Student: A methionine on the target's first helix is surrounded by greasy binder side chains. The target is UPF0292 protein LFW28031_02780, from Archaea, possibly just one domain of it.

Its sequence: MNTRTLEDMERLESIEEIILELQAFADTGAIIVVEGRRDVASLRSLGINGEIRLASQQPLLEFTEQLSKSGKKIIVLTDWDKRGGMMARKIIDDLLFYGIVANTDIRSRIGILVRKSIKDIESLNSYVSRMRYELGGFREV

The starting binder, a 65-residue minibinder: DEEERALRRLFYALMRLLIRLFRRVKRYRREGHPALREVEDELAYFFHQWEAVRAELRRRERARQ

Computed backbone of the complex, before any changes:
């Protein structure tokens, strides 16, 4: 019996559950914050619809001010490397100044599951797709 | 075909069962539960069944290519 396979089954189920949560947030109007366009493409391929904004396109203070005026829930999904973590903290702190508590739970929960394999959102779709295939997932195309 | 669809349903049913049993093994191991060995044996049995179903589904996939 291969314990690694069982661990991978459990990990994939957990990732799929979190992706469904993220889809539900996006479908109800939450704004997802990522670093760049390749991150958007990765999330779209995972079925995440709704508004995704790019933190890299303007000064963070102006960016977070615009987020604060949206009236929407904010989900921070920057990369799990050092730079992405520092960016997440800065966005979280700036939004707190405006009285807004950003959702960081999704980023943290995915990160714990994938951090040994990938460090960025751009790679997430490819990672999940590979796990689905390797476990013999025979999903409809 | 209908037989392959049944195999796919069984594959996913076994996968769900395996995840449940694996979580129970981890919990029982942590607790020192007296039924740990029984659950480990059950996990091993159904893991073997899952492997057999997976192998057959992969054989059928290769035959179509």
């Amino acid at each position: 019996m291969n314990t690694r396979t069982l661990e991978d089954m459990e990990r994939l189920e957990s990732i799929e559950e979190i992706i469904l949560e993220l889809q539900a947030f996006a479908d109800t109007g939450a704004i997802i914050v990522v670093e760049g366009r390749r991150d958007v493409a990765s999330l779209r391929s995972l079925g995440i619809n709704g508004e995704i904004r790019l933190a890299s396109q303007q000064p963070l203070l102006e960016f977070t001010e615009q987020l604060s005026k949206s009236g929407k829930k904010i989900i921070v999904l920057t990369d799990w490397d050092k730079r992405g973590g520092m960016m997440a903290r800065k966005i979280i702190d700036d939004l707190l100044f405006y009285g807004i508590v950003a959702n960081t739970d999704i980023r943290s929960r995915i990160g714990i599951l994938v951090r040994k394999s990938i460090k960025d959102i751009e790679s997430l779709n490819s990672y999940v797709s590979r796990m689905r295939y390797e476990l013999g997932g025979f999903r409809e195309v | 075909d209908e037989e392959e669809r049944a195999l796919r349903r069984l594959f996913y049913a076994l996968m769900r069962l395996l995840i449940r049993l694996f979580r129970r093994v981890k919990r029982y191991r942590r607790e020192g539960h007296p039924a740990l060995r029984e659950v480990e044996d059950e996990l091993a049995y159904f893991f073997h069944q899952w492997e057999a179903v997976r192998a057959e589904l992969r054989r059928r996939e290769r035959a179509r290519q």

How does that methionine fit in?

Tutor: It is target M9, touched by binder M15, L18, I19 and W50. The binder's two helices also cover nearby L6, acidic E10 and E13, and F138 in the target's tail. Every structure and outcome here is a computed prediction, with no assay behind it.

Student: Is the first trial, Y12N/I19W, bad news for predicted binding?

Tutor: Yes, it's bad news. Binder Y12 donated or accepted a hydrogen bond at the backbone of target F138, and I19 lay against target M9 and E13. The variant has no reliable placement. Tryptophan may crowd the helix, or asparagine may serve the tail poorly; the trial cannot separate them.

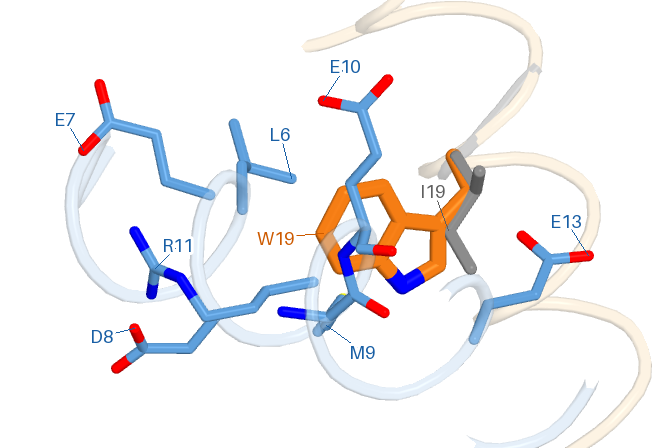
I19W, laid onto the earlier pose near target M9, E10 and E13, with the old side chain gray, the new orange and target residues blue. These views use one predicted model apiece and draw its polar contacts as dashes; the text counts only contacts that most of the models share.

Student: Does L57F/R58N undermine what the reference, our best design so far, does well?

Tutor: No, it keeps pace in the prediction. Binder F57 rests on target F138, as leucine did. N58 gives up arginine's hydrogen bond to the target's E134 backbone, while binder R54 gains one to target L135, perhaps compensating. The starting design stays the reference.

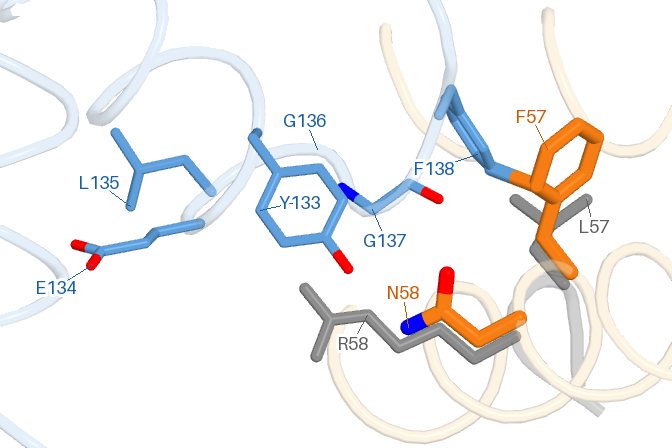
L57F and R58N beside target E134, L135 and F138.

Student: What happens to binding in the E4D/F22W variant?

Tutor: It is predicted to go up, and this becomes the reference. Binder position 4 has no lasting contact either way. W22 keeps phenylalanine's packing on target T3, L6 and E7 and adds a hydrogen bond to E7, which its ring NH makes possible. Binder K26 gains a salt bridge to E7, though R58 loses its backbone bond. Tryptophan is the likelier cause, but neither substitution appears alone.

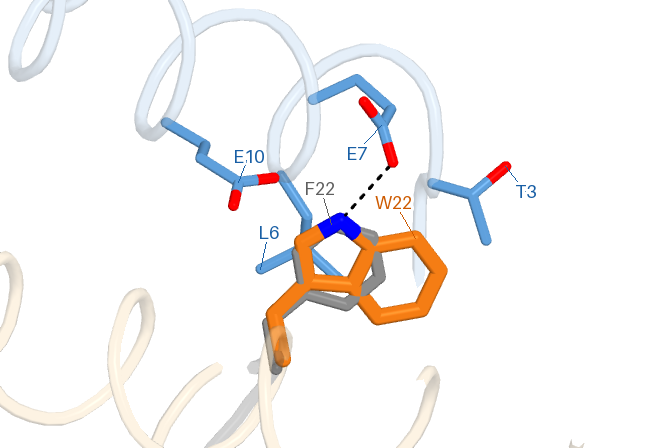
F22W with target T3, L6, E7 and E10.

Student: Is F11Y/Y12F bad news?

Tutor: Neither good nor bad, by the prediction, so the reference stands. Binder Y11 keeps touching target F138 and trades packing on G136 for a hydrogen bond to the L135 backbone. F12 loses tyrosine's bonds to the target backbone at F138 and R139, but still lies against both and reaches E140. Gains and losses may cancel.

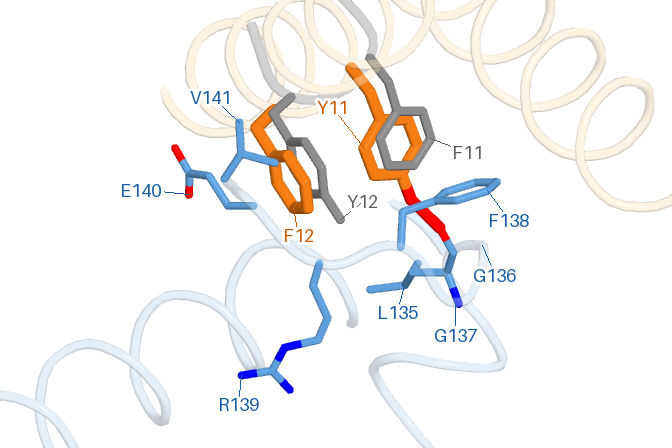
F11Y and Y12F along target L135 to V141.

Student: Does R8Y/L18A/L43Q undermine the reference?

Tutor: Yes, severely: predicted binding is far worse, with no trustworthy pose. Binder R8 lay on target F138, L18 on M9, and L43 on M1 and L6. Shrinking one leucine and making the other polar plausibly strips cover from the greasy patch, though no single substitution can be blamed.

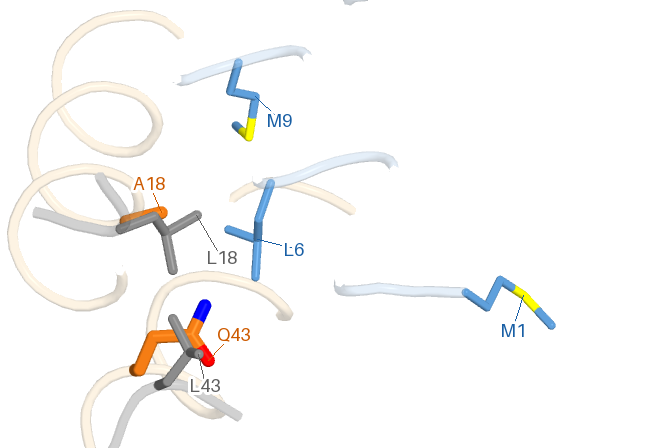
L18A and L43Q near target M1, L6 and M9.

Student: What happens with R9V/L43Y?

Tutor: Modelled binding goes down. Binder position 9 stays off the target. Y43 keeps target M1 but loses L6, and binder W22 loses T3 and E7, including its hydrogen bond. Binder F11 picks up target L135, and Y12 picks up L12 and E16, yet the design still falls behind. The larger ring may shift how the binder sits.

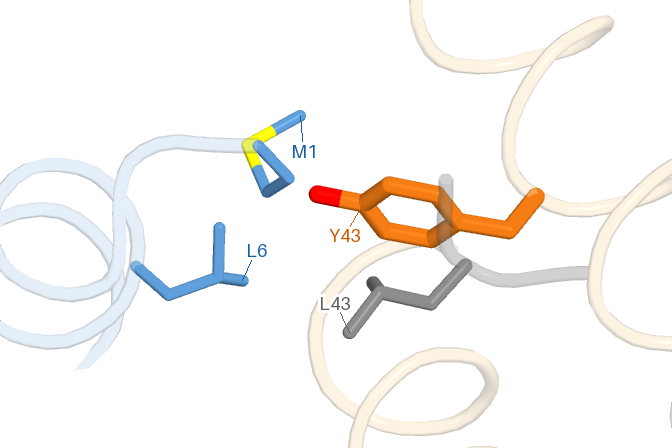
L43Y beside target M1 and L6.

Student: Is L57F alone bad news?

Tutor: Neither good nor bad for expected binding. Binder position 57 moves from target F138 to G137, and binder R23 loses its salt bridge to target E13. This edge of the interface seems to accept either hydrophobic side chain, and leucine stays.

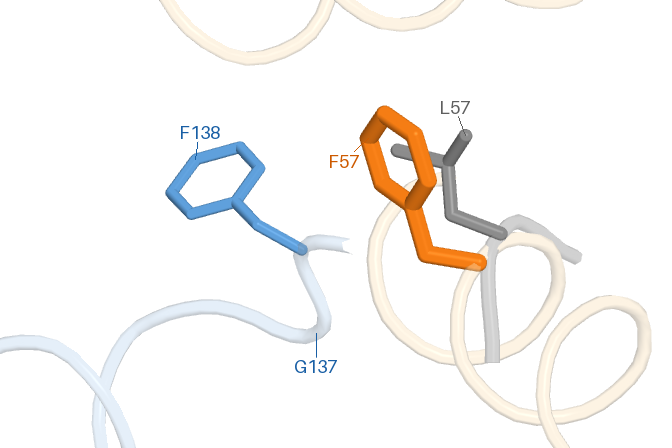
L57F beside target G137 and F138.

Student: Does F47E undermine the reference?

Tutor: Yes, the prediction is worse. Binder F47 covered target M1, T5 and L6; with glutamate, the complex cannot be placed with confidence. This substitution stands alone, so the loss belongs to it. It probably removes useful packing and puts a charge against a largely nonpolar surface.

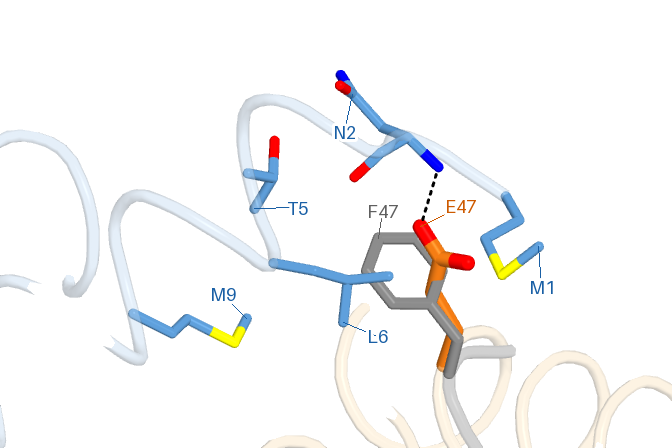
F47E near target M1, T5 and L6.

Student: What happens with R58N alone?

Tutor: Predicted binding stays put. In this reference, binder R58 only grazes target Y133, E134, G136 and F138, while asparagine settles against G137. There seems to be little to lose here, and arginine remains.

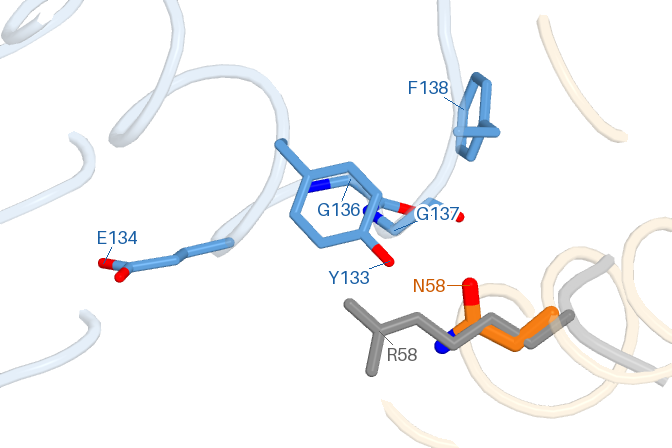
R58N near target E134, G137 and F138.

Student: Is I19S/L43F bad news?

Tutor: Yes, very bad news in the model, which finds no dependable pose. Binder I19 packed against target M9, E10 and E13, and L43 against M1 and L6. Small, polar serine would cover M9 poorly, and phenylalanine may fit where leucine did no better than tyrosine. Either or both could be responsible.

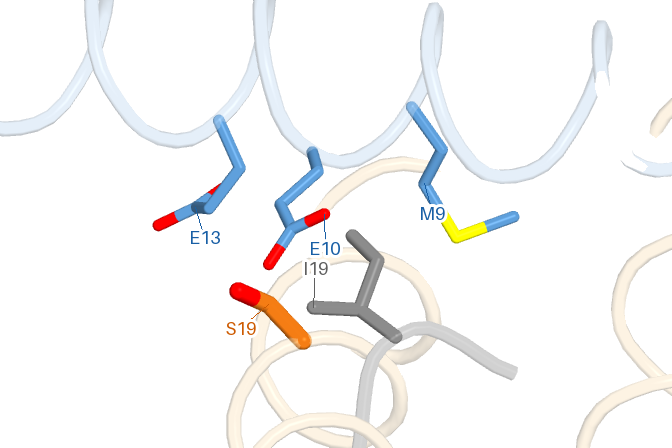
I19S with target M9, E10 and E13.

Student: Does Y12W undermine the reference?

Tutor: No, it builds on it: predicted binding improves, making this the new reference. Binder Y12 packed on target F138 and R139 and hydrogen-bonded to their backbone, whereas W12 merely brushes E140. Its own contacts therefore don't explain the gain. Elsewhere, binder R54 now packs on target L135 and binder E61 forms a salt bridge with target R139, so the tail may be settling differently.

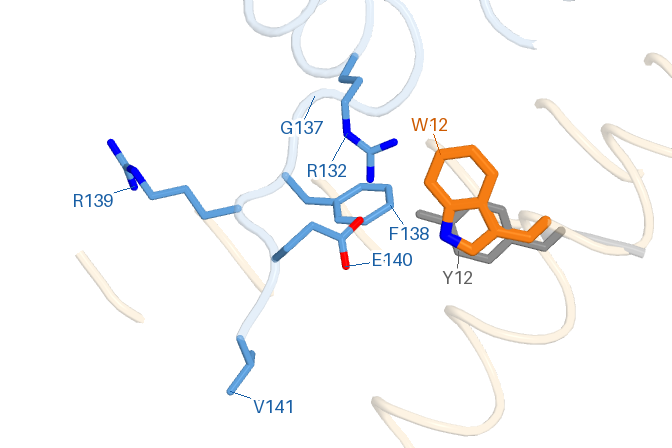
Y12W among target R132, F138, R139 and E140.

Student: What happens in the R8S/K26Y variant?

Tutor: Expected binding drops steeply, and no convincing pose emerges. Binder R8 lay on target F138 and bonded to the R139 backbone, while K26 made salt bridges with target E7 and E10. Tyrosine cannot replace that charge pairing, a plausible cause, though this trial alone cannot clear serine.

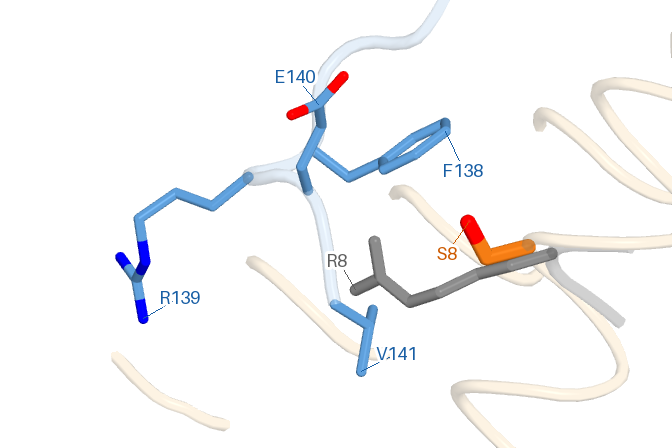
R8S near target F138, R139 and E140.

Student: Is R23Y/E61Q bad news?

Tutor: Yes, it's predicted to bind worse. Binder R23 formed salt bridges with target E10 and E13, while Y23 makes no lasting contact. Binder Q61 stays on target F138 and swaps the R139 salt bridge for a backbone hydrogen bond. Losing arginine at the acidic patch looks costlier, but that is an inference.

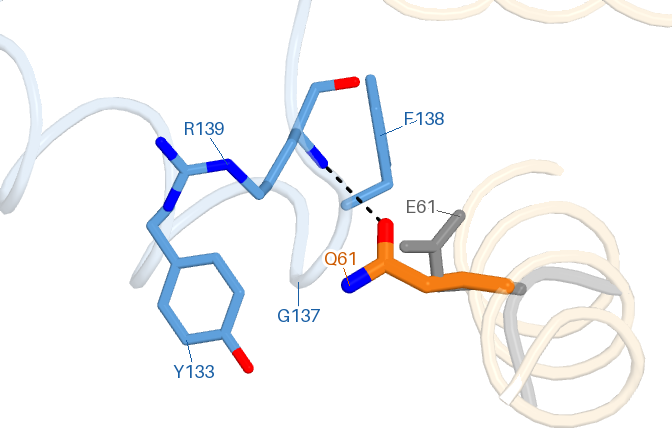
E61Q beside target F138 and R139.

Student: Does R8S/R9A/I19V undermine the reference?

Tutor: No, it builds on it, with a large predicted gain, and takes over as the reference. Binder S8 only skims target F138, and position 9 still has no steady contact. V19 keeps isoleucine's packing on target M9, E10 and E13. Binder W12, M15 and R16 gain target R132, L12 and E13, respectively, although R23 loses its E13 salt bridge and R54 its hold on E134 and L135.

Valine may let the helices sit closer, but the three substitutions share the credit. Since R8S is tolerated here, K26Y becomes the stronger suspect in the previous R8S variant.

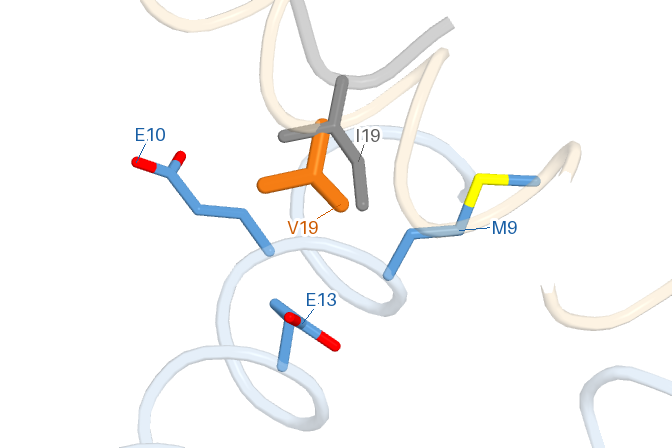
I19V against target M9, E10 and E13.

Student: What happens with E61M?

Tutor: Computed binding stays about level. Binder E61 packs on target F138 and R139 in this reference, while methionine only glances off F138. That packing appears dispensable, and the substitution is not kept.

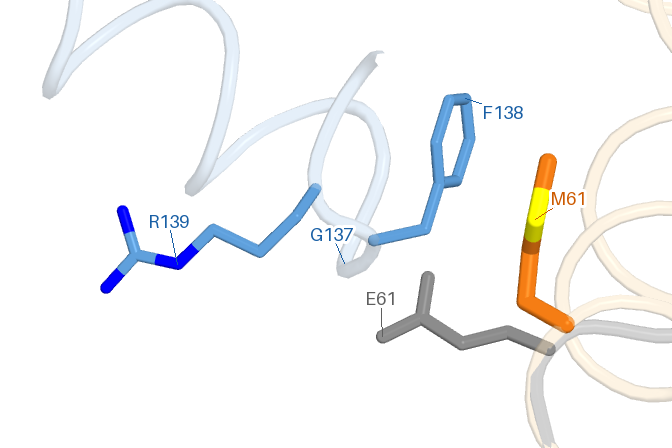
E61M near target G137, F138 and R139.

Student: Is E42A/E61A bad news?

Tutor: Neither good nor bad, the prediction says, so the reference is unchanged. Binder position 42 has no steady target contact before or after, and A61 lets go of target F138 and R139. This again suggests that glutamate at 61 contributes little.

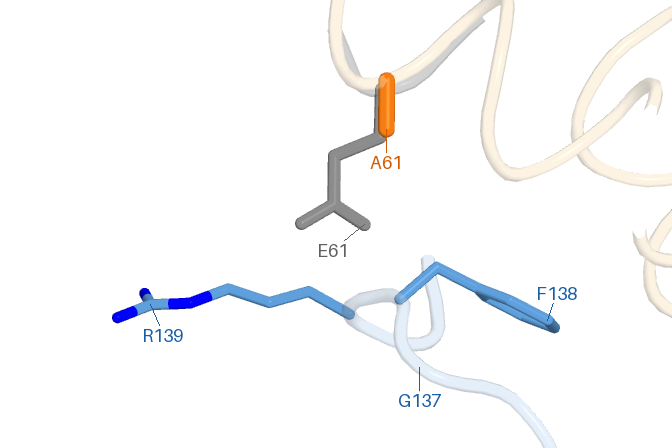
E61A near target G137, F138 and R139.

Student: Which design comes out best overall?

Tutor: The one carrying E4D/R8S/R9A/Y12W/I19V/F22W. It is predicted to bind far better than the start, with a confidently modelled interface.

Its sequence: DEEDRALSALFWALMRLLVRLWRRVKRYRREGHPALREVEDELAYFFHQWEAVRAELRRRERARQ

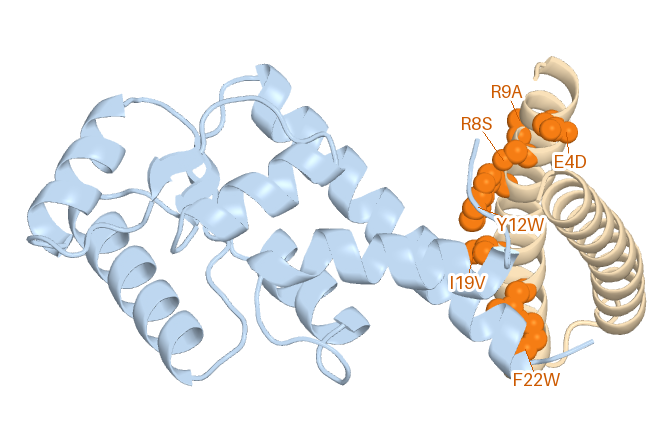
The whole final complex, with the target pale blue, the binder pale orange and side chains that differ from the start as orange spheres.

Student: So what does this target want from a binder?

Tutor: The predictions favor hydrophobic cover for target M1, T5, L6 and M9, supplied by binder M15, L18, V19, L43, F47 and W50. The clearest evidence is for keeping F47 rather than introducing glutamate. Position 19 seems to suit a compact, branched, nonpolar side chain, and 43 a leucine. Designs with tryptophan or serine at 19, or glutamine or an aromatic ring at 43, all fare worse, though always alongside other substitutions.

Next to that patch, the predictions favor W22, which both packs and hydrogen-bonds to target E7. They also favor positive charge: binder K26 pairs with target E7 and E10, and R23 with E10 and, in the final design, E17. Both designs that put tyrosine in place of one of these charges lose ground.

At the target's tail, binder F11 covers G136 and F138, and tryptophan is favored at 12, where it ends up against target R132 and E140. Binder positions 57, 58 and 61 tolerate the changes tried. The main things to avoid appear to be charge or poorly fitting side chains over the greasy patch, and loss of the basic residues facing the target's glutamates.